Client: The target is a 2Fe-2S ferredoxin-type domain-containing protein.

Target sequence: MPDITFIHFDGTEQGLEAPEGVSVMQAATGAGVAGIVAECGGSAMCATCHVIVDEAWADQLPPPLANELEMLECTATERQPTSRLSCQIKLTAAMQGLVVRIPERQQ

Starting minibinder: GFEELFFAVNRKMLRLLRENPYDPYETARRKLDRVIDESVAEFRKYEPVSREEVRMLKEMQFRLLRRAVRKQERRRAAQ

The two are predicted to dock like this:
Amino acid sequence: MPDITFIHFDGTEQGLEAPEGVSVMQAATGAGVAGIVAECGGSAMCATCHVIVDEAWADQLPPPLANELEMLECTATERQPTSRLSCQIKLTAAMQGLVVRIPERQQ
Amino acid sequence: GFEELFFAVNRKMLRLLRENPYDPYETARRKLDRVIDESVAEFRKYEPVSREEVRMLKEMQFRLLRRAVRKQERRRAAQ
Repeated sequence: MPDITFIHFDGTEQGLEAPEGVSVMQAATGAGVAGIVAECGGSAMCATCHVIVDEAWADQLPPPLANELEMLECTATERQPTSRLSCQIKLTAAMQGLVVRIPERQQ
Repeated sequence: GFEELFFAVNRKMLRLLRENPYDPYETARRKLDRVIDESVAEFRKYEPVSREEVRMLKEMQFRLLRRAVRKQERRRAAQ
């Protein structure tokens, strides 16, 4: 079960473990992590699960597909170079120690 | 399906914002409402779209529109 660290906008860190095959969004909402809303339940149609992937990790994740890229323009906080929709990142064993930042707002 | 319709509408919403960057929300919403109705009518020629799906599509798109208009306003205020 990979460990994931969420860095909140105020700088506090929240770590959790989650099974492979669930999304980063599912891990966060299942553990009650603040700041990820996921109105649409992970279908990439609400853009309320925005995270900023740590630079050390950005090149190790599968690239976003076209629908995710489009919806990253619809996030409440400005898109960053390593922005992703956390519902589109499915955890694998290779993602042990994944670090993402939670932006200031999702709405 | 619904996802195809959603993303087709979303691309049109983004085009409206690009072409009309100073529209207040209520003006943008009326334009988007017409675009959604037209897109649904065209899509219904090929696949069914229920009344509930139309309501859900509008709710989702109007929330995205309001967010996008607010983002444009913040960008202008920061210049």

Consultant: All structures and outcomes here are computed predictions, with no binding measured.

Client: What does the binder mutation Lys71Arg do in the first trial?

Consultant: Lys71, on the binder's third helix, hydrogen-bonds to the backbone of target Glu73 and Thr75 and rests against Glu78. Predicted affinity is essentially unchanged, so the parent stays. Arginine adds hydrogen bonds and salt bridges to target Glu73 and Glu78, but these bring no evident benefit.

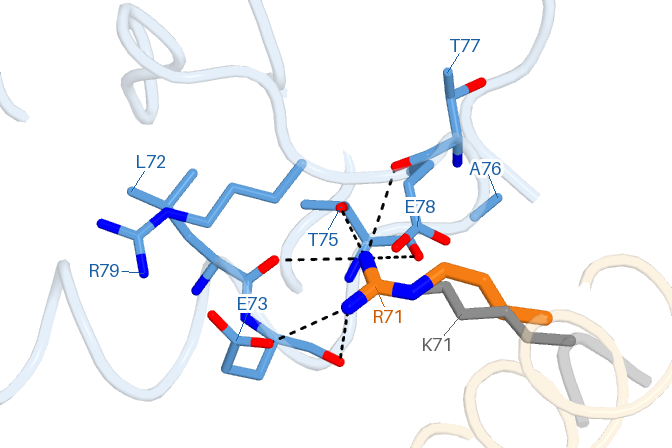
Lys71Arg near target Glu73, Thr75 and Glu78, with the old side chain gray, the new one orange and target residues blue. Dashes in these pictures mark polar contacts in a single prediction; some don't hold up in repeat predictions, and the text doesn't count them.

Client: And Glu3Phe, on the binder's first helix?

Consultant: Glu3 lies against target Met45. The score is about level, and the parent stands. Phenylalanine touches target Asn67 instead, apparently an even trade.

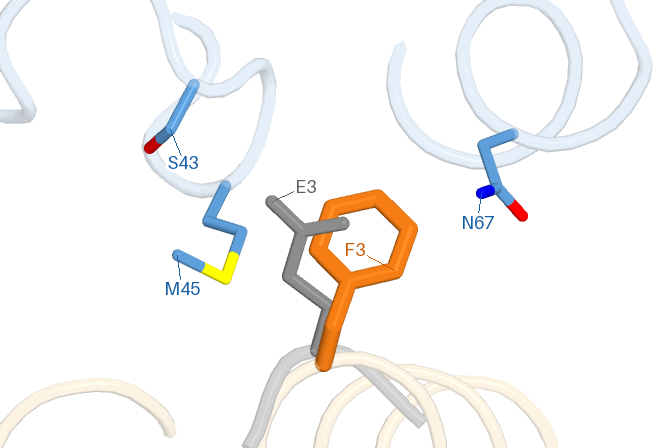
Glu3Phe with target Met45 and Asn67.

Client: What about Met60Leu with Arg67Leu?

Consultant: Binder Met60 touches target Met45, while Arg67 hydrogen-bonds to the backbone of target Cys46 and Cys74 and packs against Thr75 and Ala76. The pair is predicted to bind worse. Leu60 still reaches Met45, but Leu67 meets only target Gln107. The lost hydrogen bonds are the likelier cause.

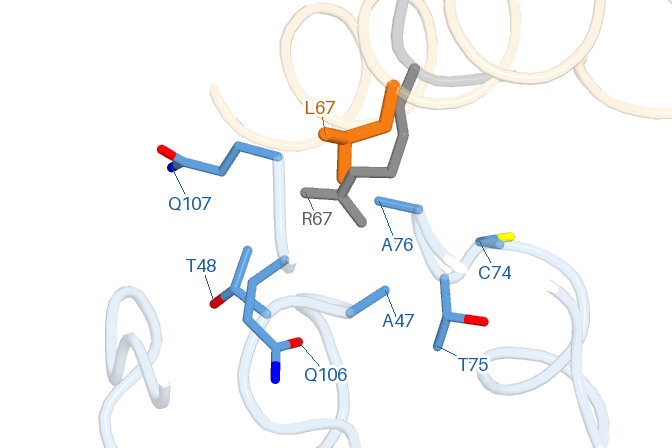
Arg67Leu near target Cys74, Thr75, Ala76 and Gln107.

Client: How does Leu64Tyr fare?

Consultant: Binder Leu64 sits against target Cys46 and Met71. The mutation is predicted to destabilize the complex greatly. Tyrosine gains a hydrogen bond to the target's Met45 backbone, but binder Arg67 and Arg74 lose contact with target Ala76. The ring may be too bulky here.

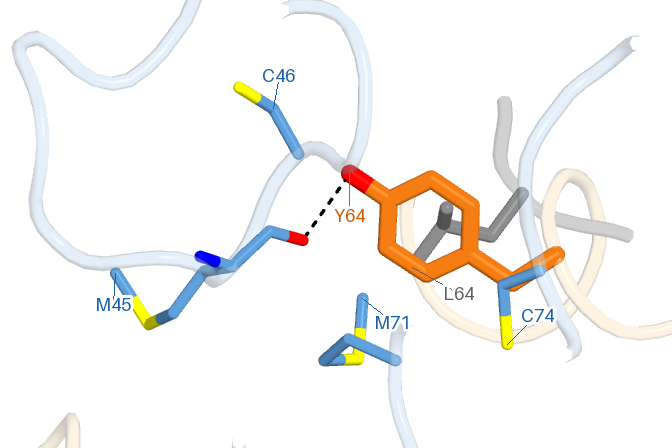
Leu64Tyr among target Met45, Cys46, Met71 and Cys74.

Client: And Phe6Leu?

Consultant: Binder Phe6 packs against target Met45 and Met71. Predicted affinity is far lower, and no reliable binding arrangement emerges. Methionines pack well with aromatic rings, and leucine probably covers this pair too poorly.

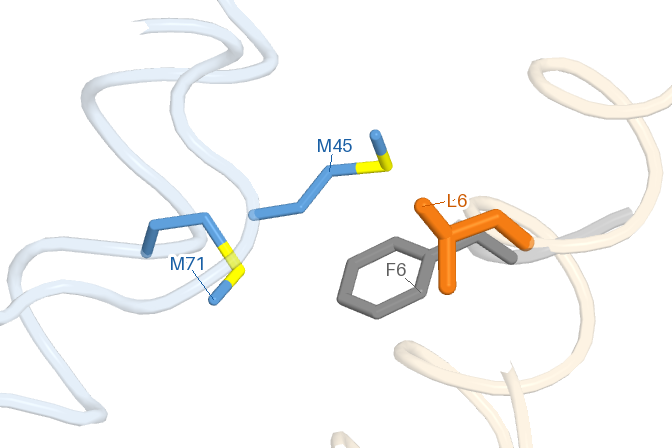
Phe6Leu laid onto the parent's pose, by target Met45 and Met71.

Client: What happens with Asn10Val and Arg11Lys?

Consultant: Binder Asn10 only grazes target Glu70, Met71 and Cys74, and Arg11 leans on Glu70. Together they are predicted to improve binding, and this becomes the parent. Val10 packs against Met71 and Lys11 stays on Glu70. A nonpolar side chain plausibly suits the methionine, though either mutation could be responsible.

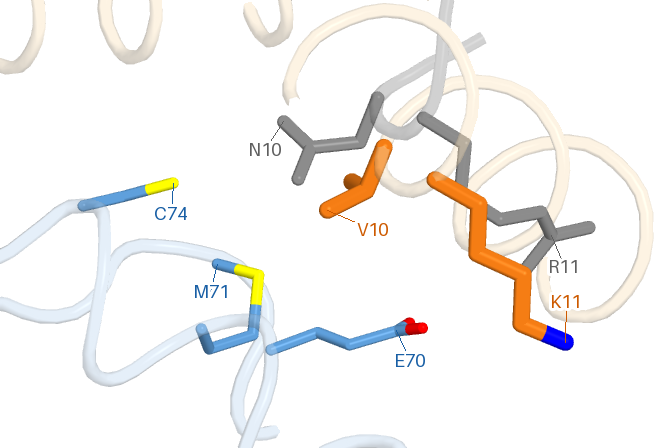
Asn10Val and Arg11Lys with target Glu70, Met71 and Cys74.

Client: What does Ala68Leu do?

Consultant: Binder Ala68 hardly reaches target Glu73. The variant is predicted to bind better and is carried forward. Leucine extends to target Cys74, likely filling space that alanine leaves empty, although binder Leu64 and Lys71 give up some contacts.

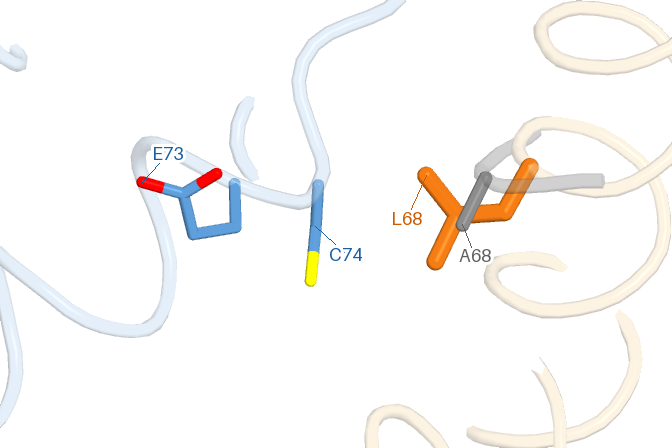
Ala68Leu beside target Glu73 and Cys74.

Client: And Ala8Pro together with Lys71Arg?

Consultant: Binder Ala8 has no consistent partner, and Lys71 now bonds to the target's Thr75 backbone and touches Ala76 and Glu78. The pair is superior by the score, so both enter the parent. Pro8 also stays off the target, while Arg71 restores the backbone bond to target Glu73 that was lost with Ala68Leu. That may help, but arginine alone made no difference earlier, and proline's part is unknown.

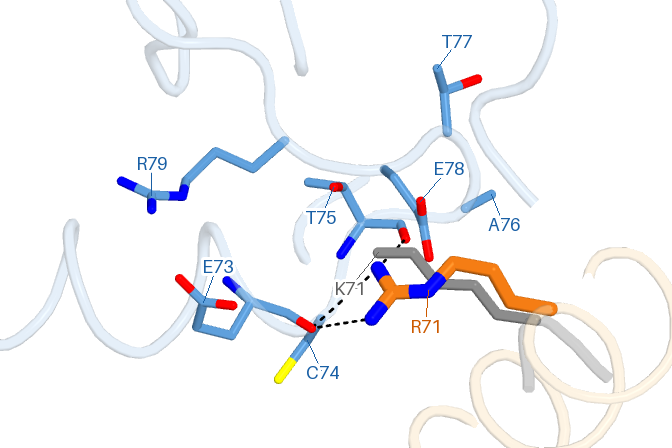
Lys71Arg near target Glu73, Thr75 and Glu78.

Client: How about Glu3Tyr with Arg71Asn?

Consultant: Binder Glu3 touches target Met45, and Arg71 bonds to the backbone of target Glu73 and Thr75 while resting on Glu78. This combination is predicted to impair binding. Tyr3 keeps Met45, and Asn71 holds Thr75 and touches target Ala76, but it misses both glutamates, probably because it is too short.

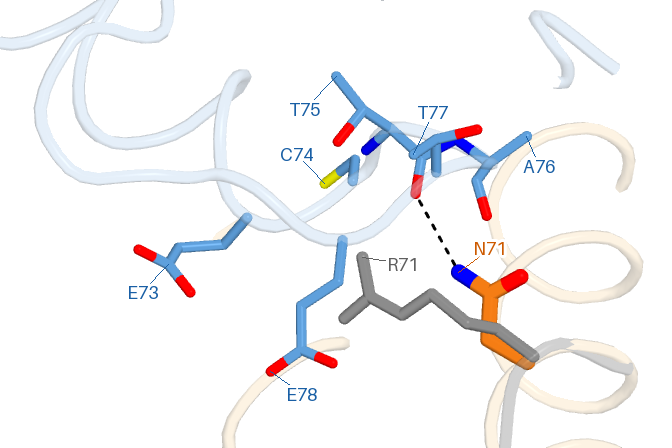
Arg71Asn near target Glu73, Thr75, Ala76 and Glu78.

Client: What comes of Leu14Ile and Leu64Gln?

Consultant: Binder Leu14 lies across target Glu70, Glu73 and Cys74, and Leu64 against Cys46 and Met71. The variant is far inferior by the score. Ile14 loses Glu70, and Gln64 merely brushes its neighbours. A polar amide likely suits this sulfur-rich patch poorly, though isoleucine may share the blame.

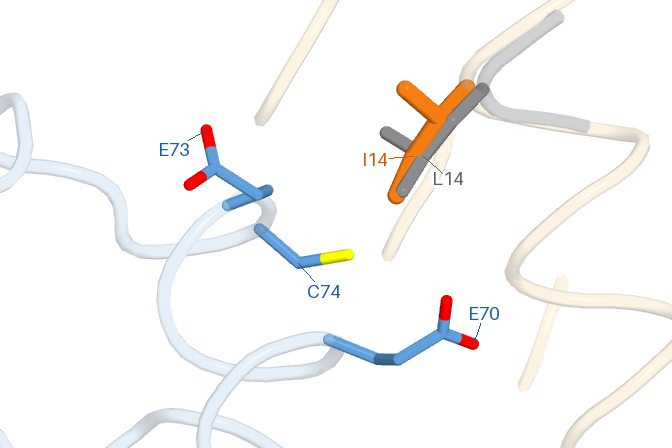
Leu14Ile with target Glu70, Glu73 and Cys74.

Client: And Leu14Ile paired with Arg71Ser?

Consultant: Binder Leu14 spans target Glu70, Glu73 and Cys74, while Arg71 engages Glu73, Thr75 and Glu78. Predicted affinity is much lower. Ile14 again misses Glu70, and Ser71 bonds only to the target's Ala76 backbone. Binder Arg74 loses its own bond there and Arg75 its salt bridge to Glu78, suggesting that this end of the helix loosens.

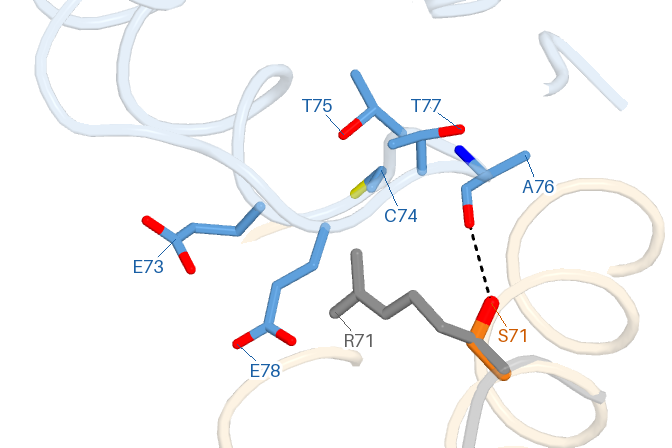
Arg71Ser near target Glu73, Thr75, Ala76 and Glu78.

Client: What about Arg67Trp with Arg74Gln?

Consultant: Binder Arg67 bonds to the backbone of target Cys46 and Cys74. Arg74 bonds to that of Ala76, close to the target's similarly charged Arg105. The pair is predicted to bind far worse, and the binder cannot be placed with confidence. Any relief of repulsion is presumably outweighed by lost hydrogen bonds or tryptophan's bulk.

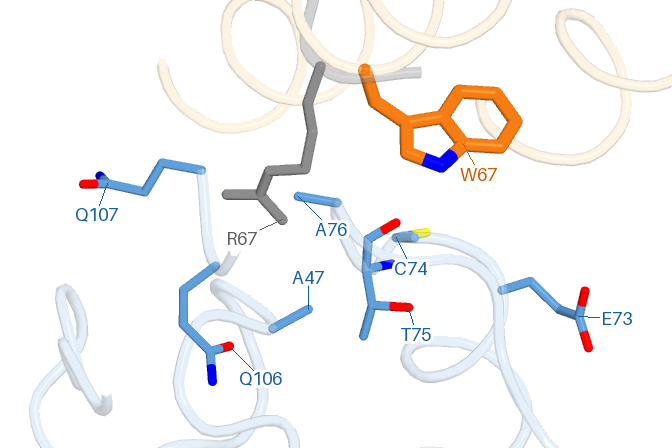
Arg67Trp laid onto the parent's pose, near target Cys74, Thr75 and Ala76.

Client: How do Lys11Arg and Arg71Tyr fare?

Consultant: Binder Lys11 touches target Glu70, and Arg71 contacts Glu73, Thr75 and Glu78. They are predicted to destabilize the complex strongly. Arg11 keeps Glu70, but Tyr71 only leans on Glu78, and binder Arg75 loses its salt bridge. Removing position 71's charge and backbone bonds seems the likelier cause.

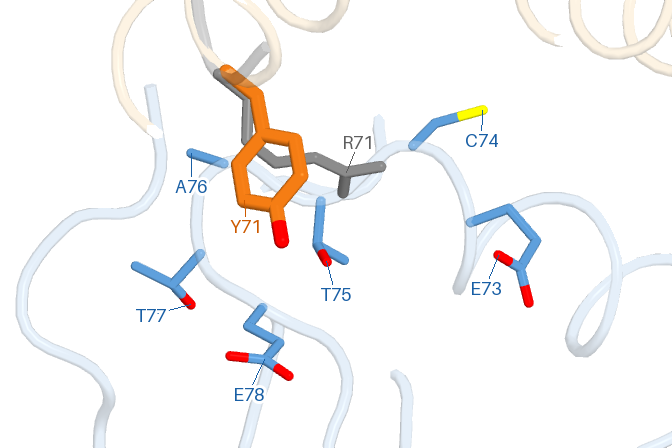
Arg71Tyr near target Glu73, Thr75 and Glu78.

Client: And Leu14Phe with Arg67Glu?

Consultant: Binder Leu14 covers target Glu70, Glu73 and Cys74, and Arg67 bonds to the Cys46 and Cys74 backbone. Predicted affinity is far lower, with no dependable pose. Glutamate cannot donate hydrogen bonds to backbone carbonyls and may be repelled by this acidic surface. Phenylalanine's effect cannot be separated.

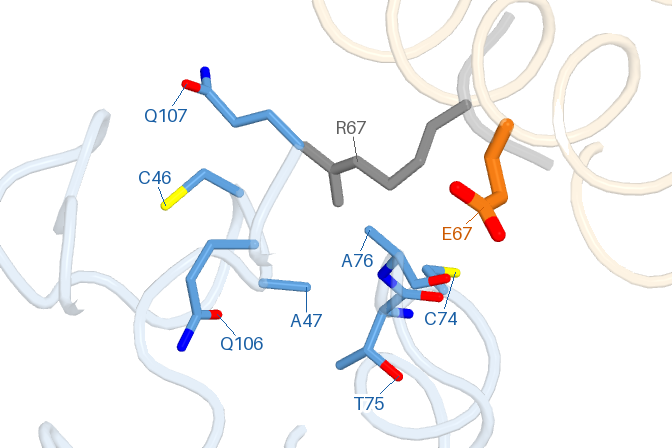
Arg67Glu laid onto the parent's pose, near target Cys46 and Cys74.

Client: What do Lys11Gln and Arg71Pro do?

Consultant: Binder Lys11 rests on target Glu70, and Arg71 links Glu73, Thr75 and Glu78. These mutations are predicted to impair binding severely, and the docking becomes uncertain. Both remove positive charge near target glutamates, and proline may also distort the third helix.

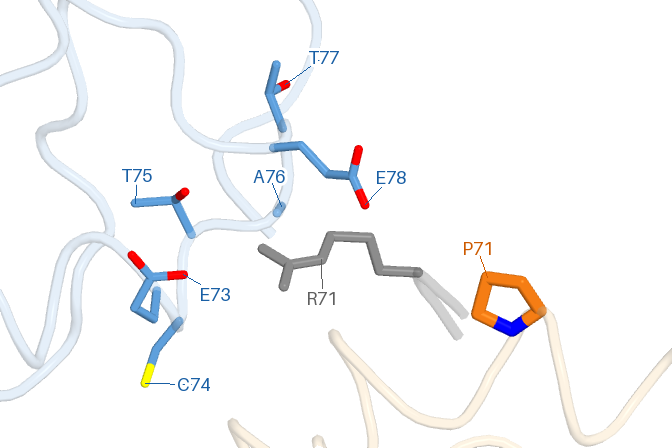
Arg71Pro laid onto the parent's pose, near target Glu73, Thr75 and Glu78.

Client: And Arg67Leu by itself?

Consultant: Binder Arg67 bonds to the backbone of target Cys46 and Cys74 and lies along Thr75 and Ala76. The variant is predicted to bind much worse. Leucine touches only Cys74 and the binder shifts, separating its Arg63 from target Glu39 and its Lys11 from Glu70. This suggests that arginine's hydrogen bonds anchor the pose.

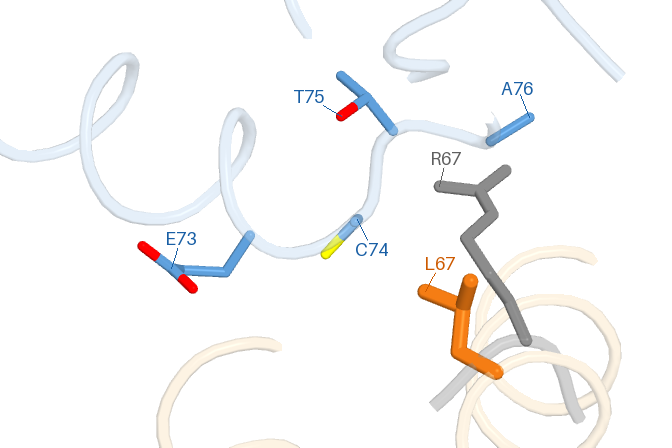
Arg67Leu with the parent laid onto the new pose, near target Cys74, Thr75 and Ala76.

Client: Which design is best overall?

Consultant: The one carrying Ala8Pro, Asn10Val, Arg11Lys, Ala68Leu and Lys71Arg. It is predicted to bind far better than the start, with a confidently modelled interface.

Final sequence: GFEELFFPVVKKMLRLLRENPYDPYETARRKLDRVIDESVAEFRKYEPVSREEVRMLKEMQFRLLRRLVRRQERRRAAQ

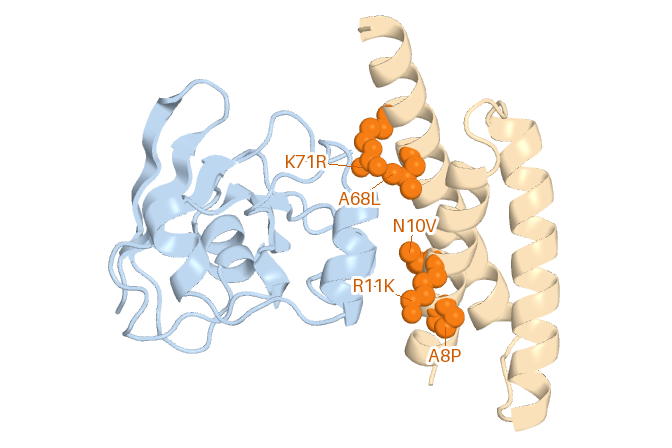
The final complex, with the target pale blue, the binder pale orange and side chains that differ from the start as orange spheres.

Client: What does this target want from a binder?

Consultant: The predictions favor well-fitted nonpolar side chains over target Met45, Cys46, Met71 and Cys74. On the binder, that means aromatic Phe6 and leucines at 64 and 68, supported by Phe7, Val10, Leu14 and Met60.

They also favor long, positive side chains around that patch. Binder Arg67 and Arg71 bond to the target's backbone, as does Arg74, while Arg63 and Arg75 pair with target Glu39 and Glu78.

The changes to avoid are leucine at binder position 6, tyrosine at 64 and removing Arg67. Glutamine at 64 and uncharged residues at 71 also look unfavorable, though they appear only alongside other mutations. Extra contacts alone do not ensure higher predicted affinity.